User: The target is Protein ElaA, with this sequence: MITFKIKRFNELSTTELYSLLQLRSEVFVVEQNCVYQDVDGKDEKALHVLGYYNGDLAAYSRLFNKGYYFDETSIGRVVVSPKYRDKKLGHDLMRTSIEAIKENFNETAITISAQEYLKKFYESHGFIQTSEMYLEDDIPHIQMKRS

The starting minibinder is: QPQVATPEQEREFARWLARWGKEFKRRNGRQPATGELTMALIEFMKEALGLPDDDFDVQMSAFRIVMRLVKAYQEAVANQ

Computed backbone of the complex, before any changes:
Amino acid sequence: MITFKIKRFNELSTTELYSLLQLRSEVFVVEQNCVYQDVDGKDEKALHVLGYYNGDLAAYSRLFNKGYYFDETSIGRVVVSPKYRDKKLGHDLMRTSIEAIKENFNETAITISAQEYLKKFYESHGFIQTSEMYLEDDIPHIQMKRS
Amino acid sequence: QPQVATPEQEREFARWLARWGKEFKRRNGRQPATGELTMALIEFMKEALGLPDDDFDVQMSAFRIVMRLVKAYQEAVANQ
Repeated sequence: MITFKIKRFNELSTTELYSLLQLRSEVFVVEQNCVYQDVDGKDEKALHVLGYYNGDLAAYSRLFNKGYYFDETSIGRVVVSPKYRDKKLGHDLMRTSIEAIKENFNETAITISAQEYLKKFYESHGFIQTSEMYLEDDIPHIQMKRS
Repeated sequence: QPQVATPEQEREFARWLARWGKEFKRRNGRQPATGELTMALIEFMKEALGLPDDDFDVQMSAFRIVMRLVKAYQEAVANQ
């Protein structure tokens, strides 16, 4: 069973911050073989969703209120640890992220820049594609929105 | 992490990508960019493996293979 903590940047312990950055680096930089600035100066304004499975940080996302990243709220850095990719944690992460936006920002409208190969996963959570494909850091992306 | 392809299938994908890239260069007069390689290989692997397209874990694991093979292609081209 996965459990979630939802924290502002200043509520993260140094250990929590280190762990989430390590997970992001492991997947987005090392596993995807993509050189880019993952620690991009935006984490101080984000709400952080930390998912724990068996005591390990296994899933993560960051959330922005409307007007910061997009005009609407946004979810980014959606990730599941390679160690736990047989536990179906992505659905729990997305449901929790959407609920956290409603609870903490009082908003239902969400815009994401989604990696295109995850289109059907995001559609199963109520997102609809709203742009043609584009490349972001050489990876195919589409903009998607949920009302 | 789910195994989405055997080592033999990965070798087949690597060979396919090399042929696709050679044809791309012949047709367009340049090497394909990272995004063009990525899109081509994703489409080929999706057809070849019949992967469940709404399964986050399977899709992430498949994408790991795609990026590894794209990197190997680009390194091979750079060493020509």

All structures and effects on binding here come from a prediction model, not from laboratory measurement.

The first mutant is D57R. Binder Asp57, in helix 3, touches target Arg85 and hydrogen-bonds to the backbone of Lys88. Claim: D57R is predicted to bind better than the start. Agree or disagree?

Model: Disagree; predicted binding is far worse, with no reliable pose. Arginine probably brings unwelcome positive charge beside target Arg85 and Lys88. The start remains the baseline.

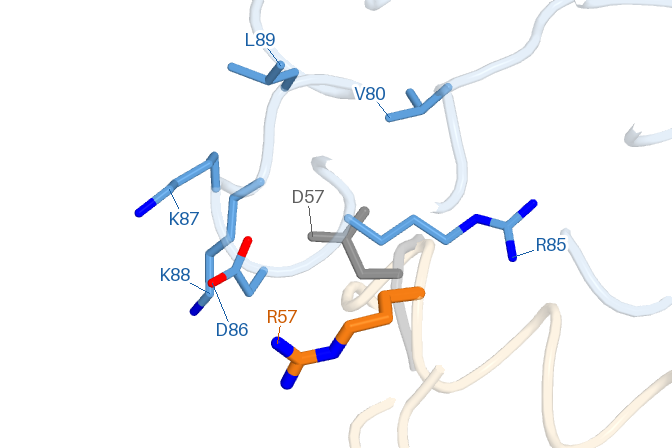
D57R near target Arg85 and Lys88, with the old side chain gray, the new one orange and target residues blue. Throughout, dashed lines are the polar contacts of just the one model drawn; the description keeps to bonds found in a majority of the models.

User: Binder Phe56, in helix 3, sits against target Val78, Val80, Gly90, Leu118 and Phe121. Does F56L leave binding intact?

Model: Yes, and predicted binding improves greatly. Leu56 keeps those partners except Val78, while the backbone of binder Asp54 gains a hydrogen bond to target His91. Binder Arg64 loses its salt bridge to target Glu31. The smaller side chain may seat better in this hydrophobic pocket. This mutant becomes the baseline.

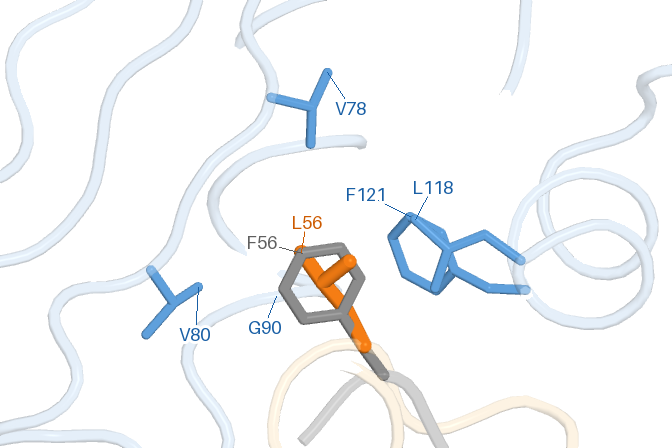
F56L among target Val78, Val80, Gly90, Leu118 and Phe121.

User: L56P changes that pocket residue, and F63V replaces a helix 3 ring touching target Gln32, Tyr117 and Ile139. Is their effect on affinity enhancing, neutral or detrimental?

Model: Strongly detrimental in the prediction, which finds no dependable pose. Proline may distort the helix and valine may fall short of the ring's partners, but their effects cannot be separated.

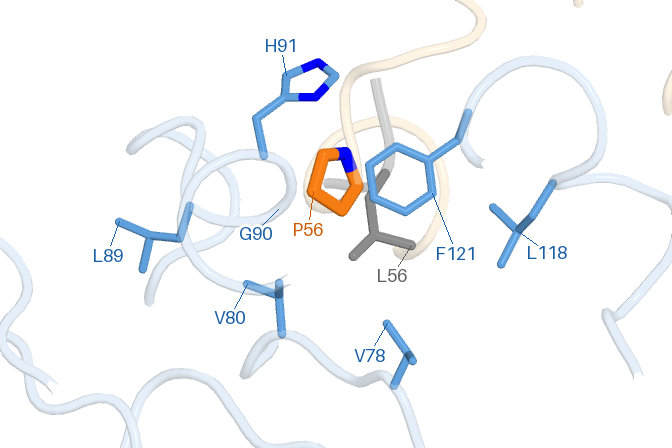
L56P laid onto the earlier design's pose, near target Val80, Leu118 and Phe121.

User: Binder Lys46, in helix 2, hydrogen-bonds to the backbone of target Tyr117, and binder Arg64, in helix 3, touches target Glu31. How does K46R with R64L stack up against the baseline?

Model: Far behind it in predicted binding. Both positions keep their partners, but binder Leu56 and Asp57 lose touch with target Val80. Removing a positive charge near target Glu31 may contribute, though neither edit is tested alone.

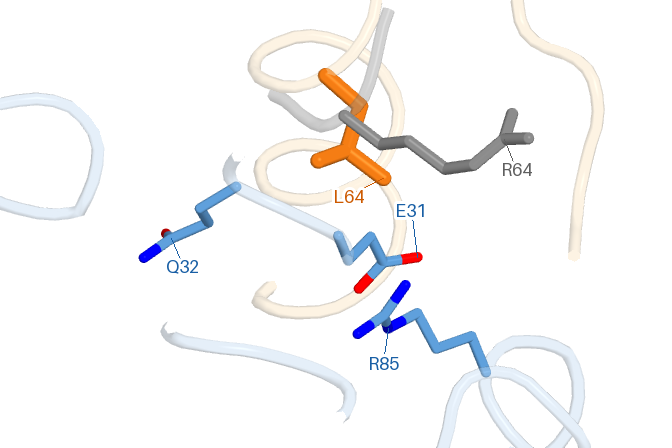
R64L near target Glu31, Gln32 and Arg85.

User: Binder Leu56 contacts target Val80, Gly90, Leu118 and Phe121. Claim: L56W is predicted to bind better than the baseline. Agree or disagree?

Model: Disagree; it is predicted to bind far worse and cannot be placed reliably. Since leucine also beats phenylalanine, the pocket seems too tight to favor large rings.

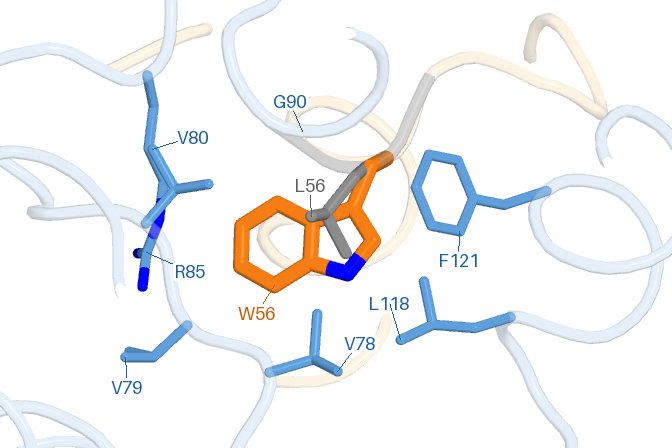
L56W among target Val78, Val80, Leu118 and Phe121.

User: Binder Gln1, in the opening loop, hydrogen-bonds to target Glu31 and Arg85 and touches Pro82. Binder Ser61, in helix 3, grazes target Arg85. Does Q1I with S61K leave binding intact?

Model: No, modelled binding is badly impaired, and the pose is uncertain. Isoleucine cannot form side-chain hydrogen bonds, and lysine may repel target Arg85. Either could be responsible.

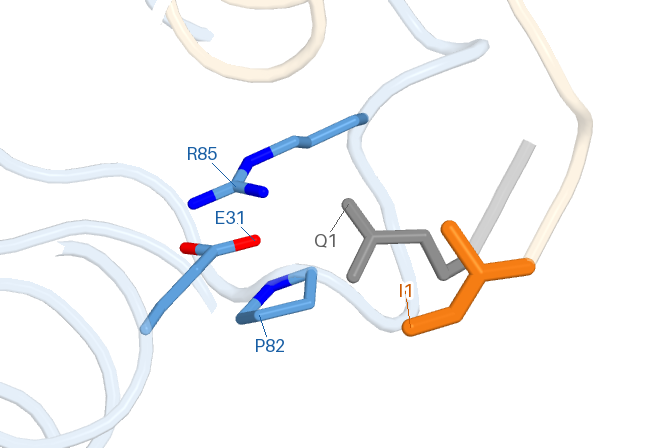
Q1I near target Glu31, Pro82 and Arg85.

User: Q1R with S61P replaces the same two neighbors of target Arg85. How would you classify the effect on affinity?

Model: Severely detrimental, as computed, with no trustworthy pose. Proline could kink helix 3, and the new arginine could repel target Arg85.

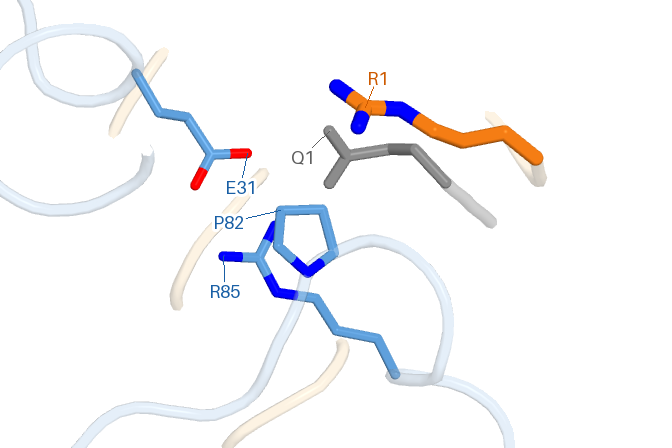
Q1R near target Glu31, Pro82 and Arg85.

User: Binder Gln59, in helix 3, lies against target Tyr117 and Leu118. How does Q59W compare with the baseline?

Model: Roughly level in predicted binding. Trp59 keeps only target Tyr117. Binder Ser61 gains a hydrogen bond to target Arg85, while binder Leu56 loses target Val80. There seems to be room for bulk here, but the edit is not kept.

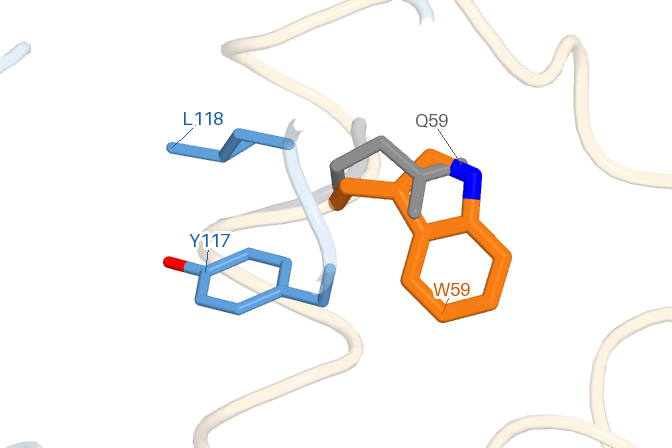
Q59W beside target Tyr117 and Leu118.

User: Binder Met60, in helix 3, touches target Val79, Val80 and Arg85. Claim: M60I improves on the baseline's predicted binding. Agree or disagree?

Model: Disagree; the prediction is far worse and yields no convincing pose. Both residues are hydrophobic, so shape probably matters: flexible methionine may reach where shorter, branched isoleucine cannot.

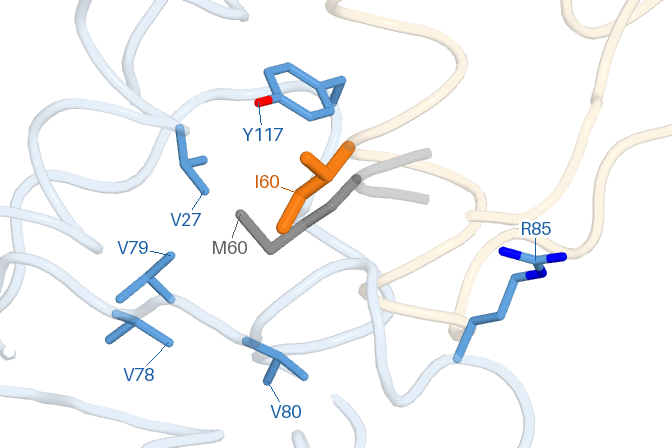
M60I near target Val79, Val80 and Arg85.

User: Binder Pro2, in the opening loop, contacts target Arg85 and Asp86. Binder Thr38, in helix 2, just brushes target Pro140. Does P2L with T38Q leave binding intact?

Model: Yes, and predicted binding improves. Leu2 retains target Arg85, and Gln38 hydrogen-bonds to the backbone of target Asp138. Binder Ser61 gains a hydrogen bond to target Arg85, while binder Gln1 loses its own to target Glu31 and Arg85. Glutamine's longer reach may help, though the credit belongs to the pair. Both edits join the baseline.

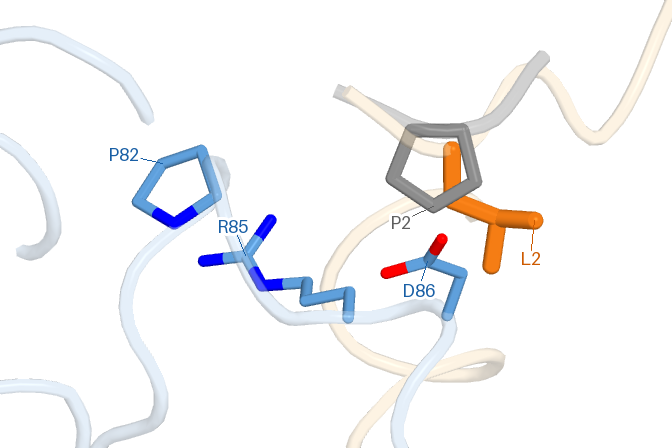
P2L near target Pro82, Arg85 and Asp86.

User: Binder Gly35, in helix 2, hardly reaches target Leu135, Asp138 and Pro140, while binder Gln59 touches target Tyr117 and Leu118. Is G35F with Q59V enhancing, neutral or detrimental?

Model: Detrimental to predicted affinity. Phe35 meets target Met133, Leu135 and Pro140, and Val59 keeps its partners. However, binder Met39, Ile42 and Phe63 lose target Glu116, Tyr117 and Gln32, respectively. The ring may nudge the binder aside, or valine may suit the helix poorly.

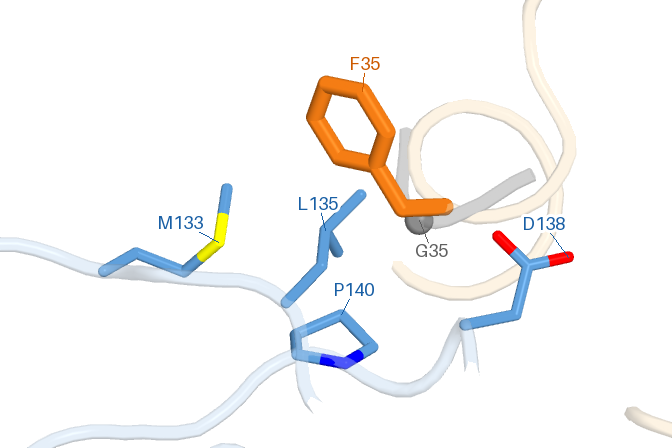
G35F near target Met133, Leu135, Asp138 and Pro140.

User: Binder Leu56 occupies the hydrophobic pocket. Binder Asp57 touches target Val80, Arg85 and Lys88 and hydrogen-bonds to the backbone of Leu89 and Gly90. How does L56M with D57M stack up against the baseline?

Model: Far behind it in modelled binding. Met56 stays in the pocket, though without target Gly90. Met57 touches target Val80 and Arg85 but loses the backbone hydrogen bonds, a plausible cause that this pair does not isolate.

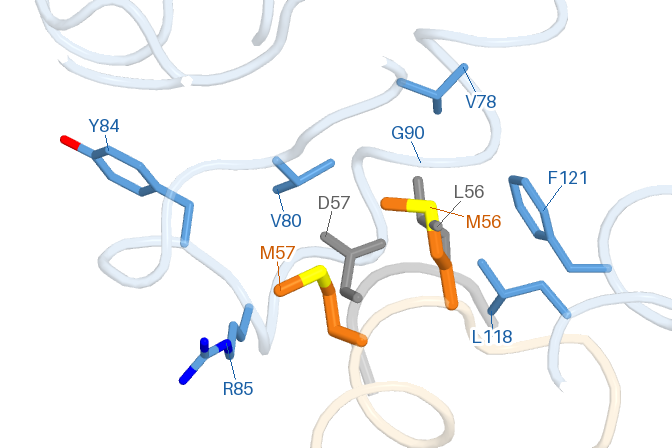
L56M and D57M near target Val80, Arg85, Gly90 and Phe121.

User: Binder Asp54, in the loop before helix 3, touches target Lys120 and hydrogen-bonds through its own backbone to target His91. Claim: D54G is predicted to bind better than the baseline. Agree or disagree?

Model: Disagree; it is predicted to bind worse. The backbone bond survives, but contact with target Lys120 disappears. Glycine probably gives up a favorable charge and loosens the loop.

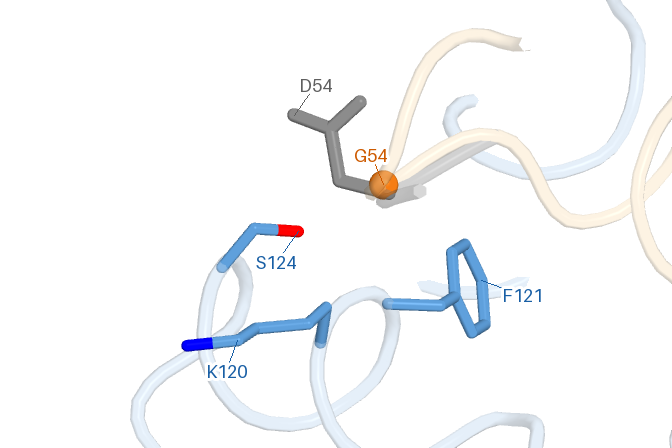
D54G near target Lys120, Phe121 and Ser124.

User: Binder Asp54 lies against target Lys120, and binder Arg64 against target Glu31. Does D54Q with R64N leave binding intact?

Model: No, it impairs predicted binding. Gln54 keeps its partners and adds target Ser124, while Asn64 adds a hydrogen bond to target Glu31, so the contacts do not explain the decline. Each edit removes a charge complementary to the target, which may matter.

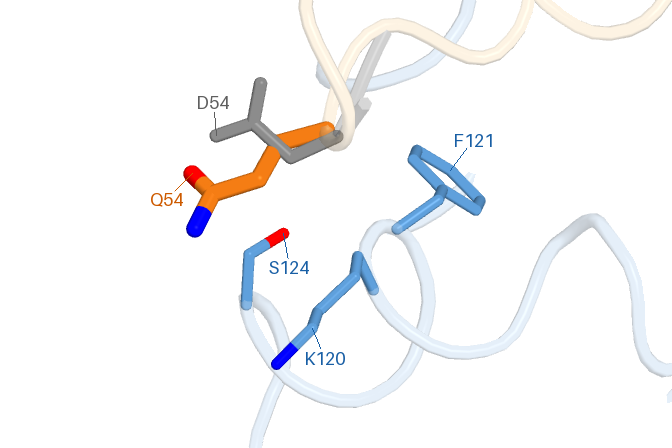
D54Q near target Lys120, Phe121 and Ser124.

User: D54E lengthens the acid beside target Lys120, and D57N neutralizes the one bonded to target Leu89 and Gly90. How would you classify their joint effect?

Model: Strongly detrimental to computed affinity. Glu54 keeps its partners and adds target Ser124. Asn57 bonds to the backbone of target Arg85 instead, and binder Leu56 loses target Val80. That target loop may prefer aspartate as a hydrogen-bond acceptor, although D54E could share the blame.

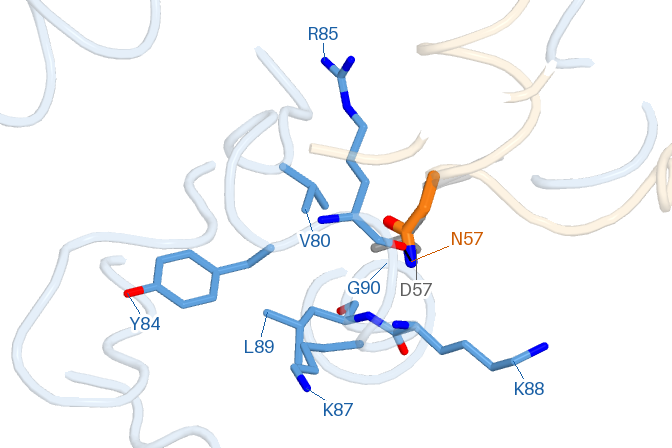
D57N near target Arg85, Lys88, Leu89 and Gly90.

User: Binder Gly35 skims target Leu135, Asp138 and Pro140, and binder Gln59 contacts target Tyr117 and Leu118. How does G35S with Q59M compare with the baseline?

Model: Ahead of it in predicted binding. Ser35 rests against target Leu135 and Pro140, and Met59 against Tyr117. Serine may fill a small gap while methionine suits the aromatic ring, but neither is tested alone. Binder Met39 and Ile42 lose the same contacts as in the G35F and Q59V mutant, so those losses alone are unlikely to explain that result. Both edits enter the baseline.

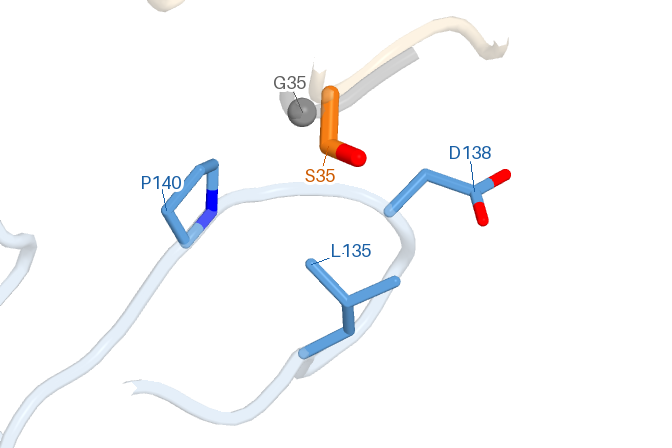
G35S near target Leu135, Asp138 and Pro140.

User: Binder Leu56 now touches target Val78, Val80, Gly90, Leu118 and Phe121, and binder Met59 touches target Tyr117. Claim: L56K with M59E is predicted to bind better than the baseline. Agree or disagree?

Model: Disagree; expected binding is far worse, and no credible pose emerges. Burying lysine in a hydrophobic pocket is probably costly, and glutamate may add to the penalty.

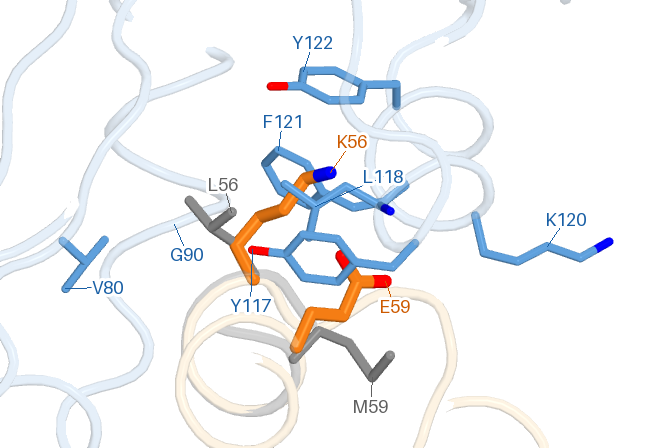
L56K and M59E laid onto the earlier design's pose, near target Val80, Tyr117, Leu118 and Phe121.

User: Which design comes out best overall?

Model: The one carrying P2L, G35S, T38Q, F56L and Q59M, predicted to bind far better than the start: QLQVATPEQEREFARWLARWGKEFKRRNGRQPATSELQMALIEFMKEALGLPDDDLDVMMSAFRIVMRLVKAYQEAVANQ

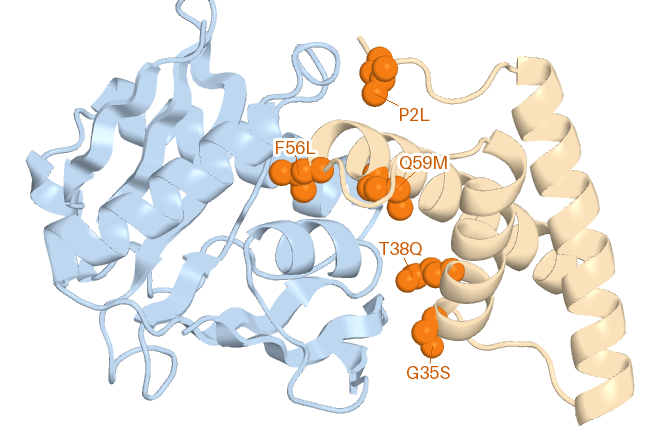
The final complex, with the target pale blue, the binder pale orange and side chains that differ from the start as orange spheres.

User: What does this target want from a binder?

Model: The predictions favor an interface built on binder helix 3: leucine at 56 for the hydrophobic pocket, aspartate at 57 for the backbone of target Leu89 and Gly90, and flexible methionine at 60 beside target Val79 and Arg85. They also favor aspartate at 54, near target Lys120.

With evidence only from paired edits, they favor binder Leu2, a small Ser35, a hydrogen-bonding Gln38 and a nonpolar Met59, along with keeping Ser61, Phe63 and Arg64.

They argue against aromatic rings at binder position 56, arginine at 57, isoleucine at 60 and glycine at 54. Less directly, they also disfavor proline in helix 3, charge in the pocket and extra positive charge near target Arg85.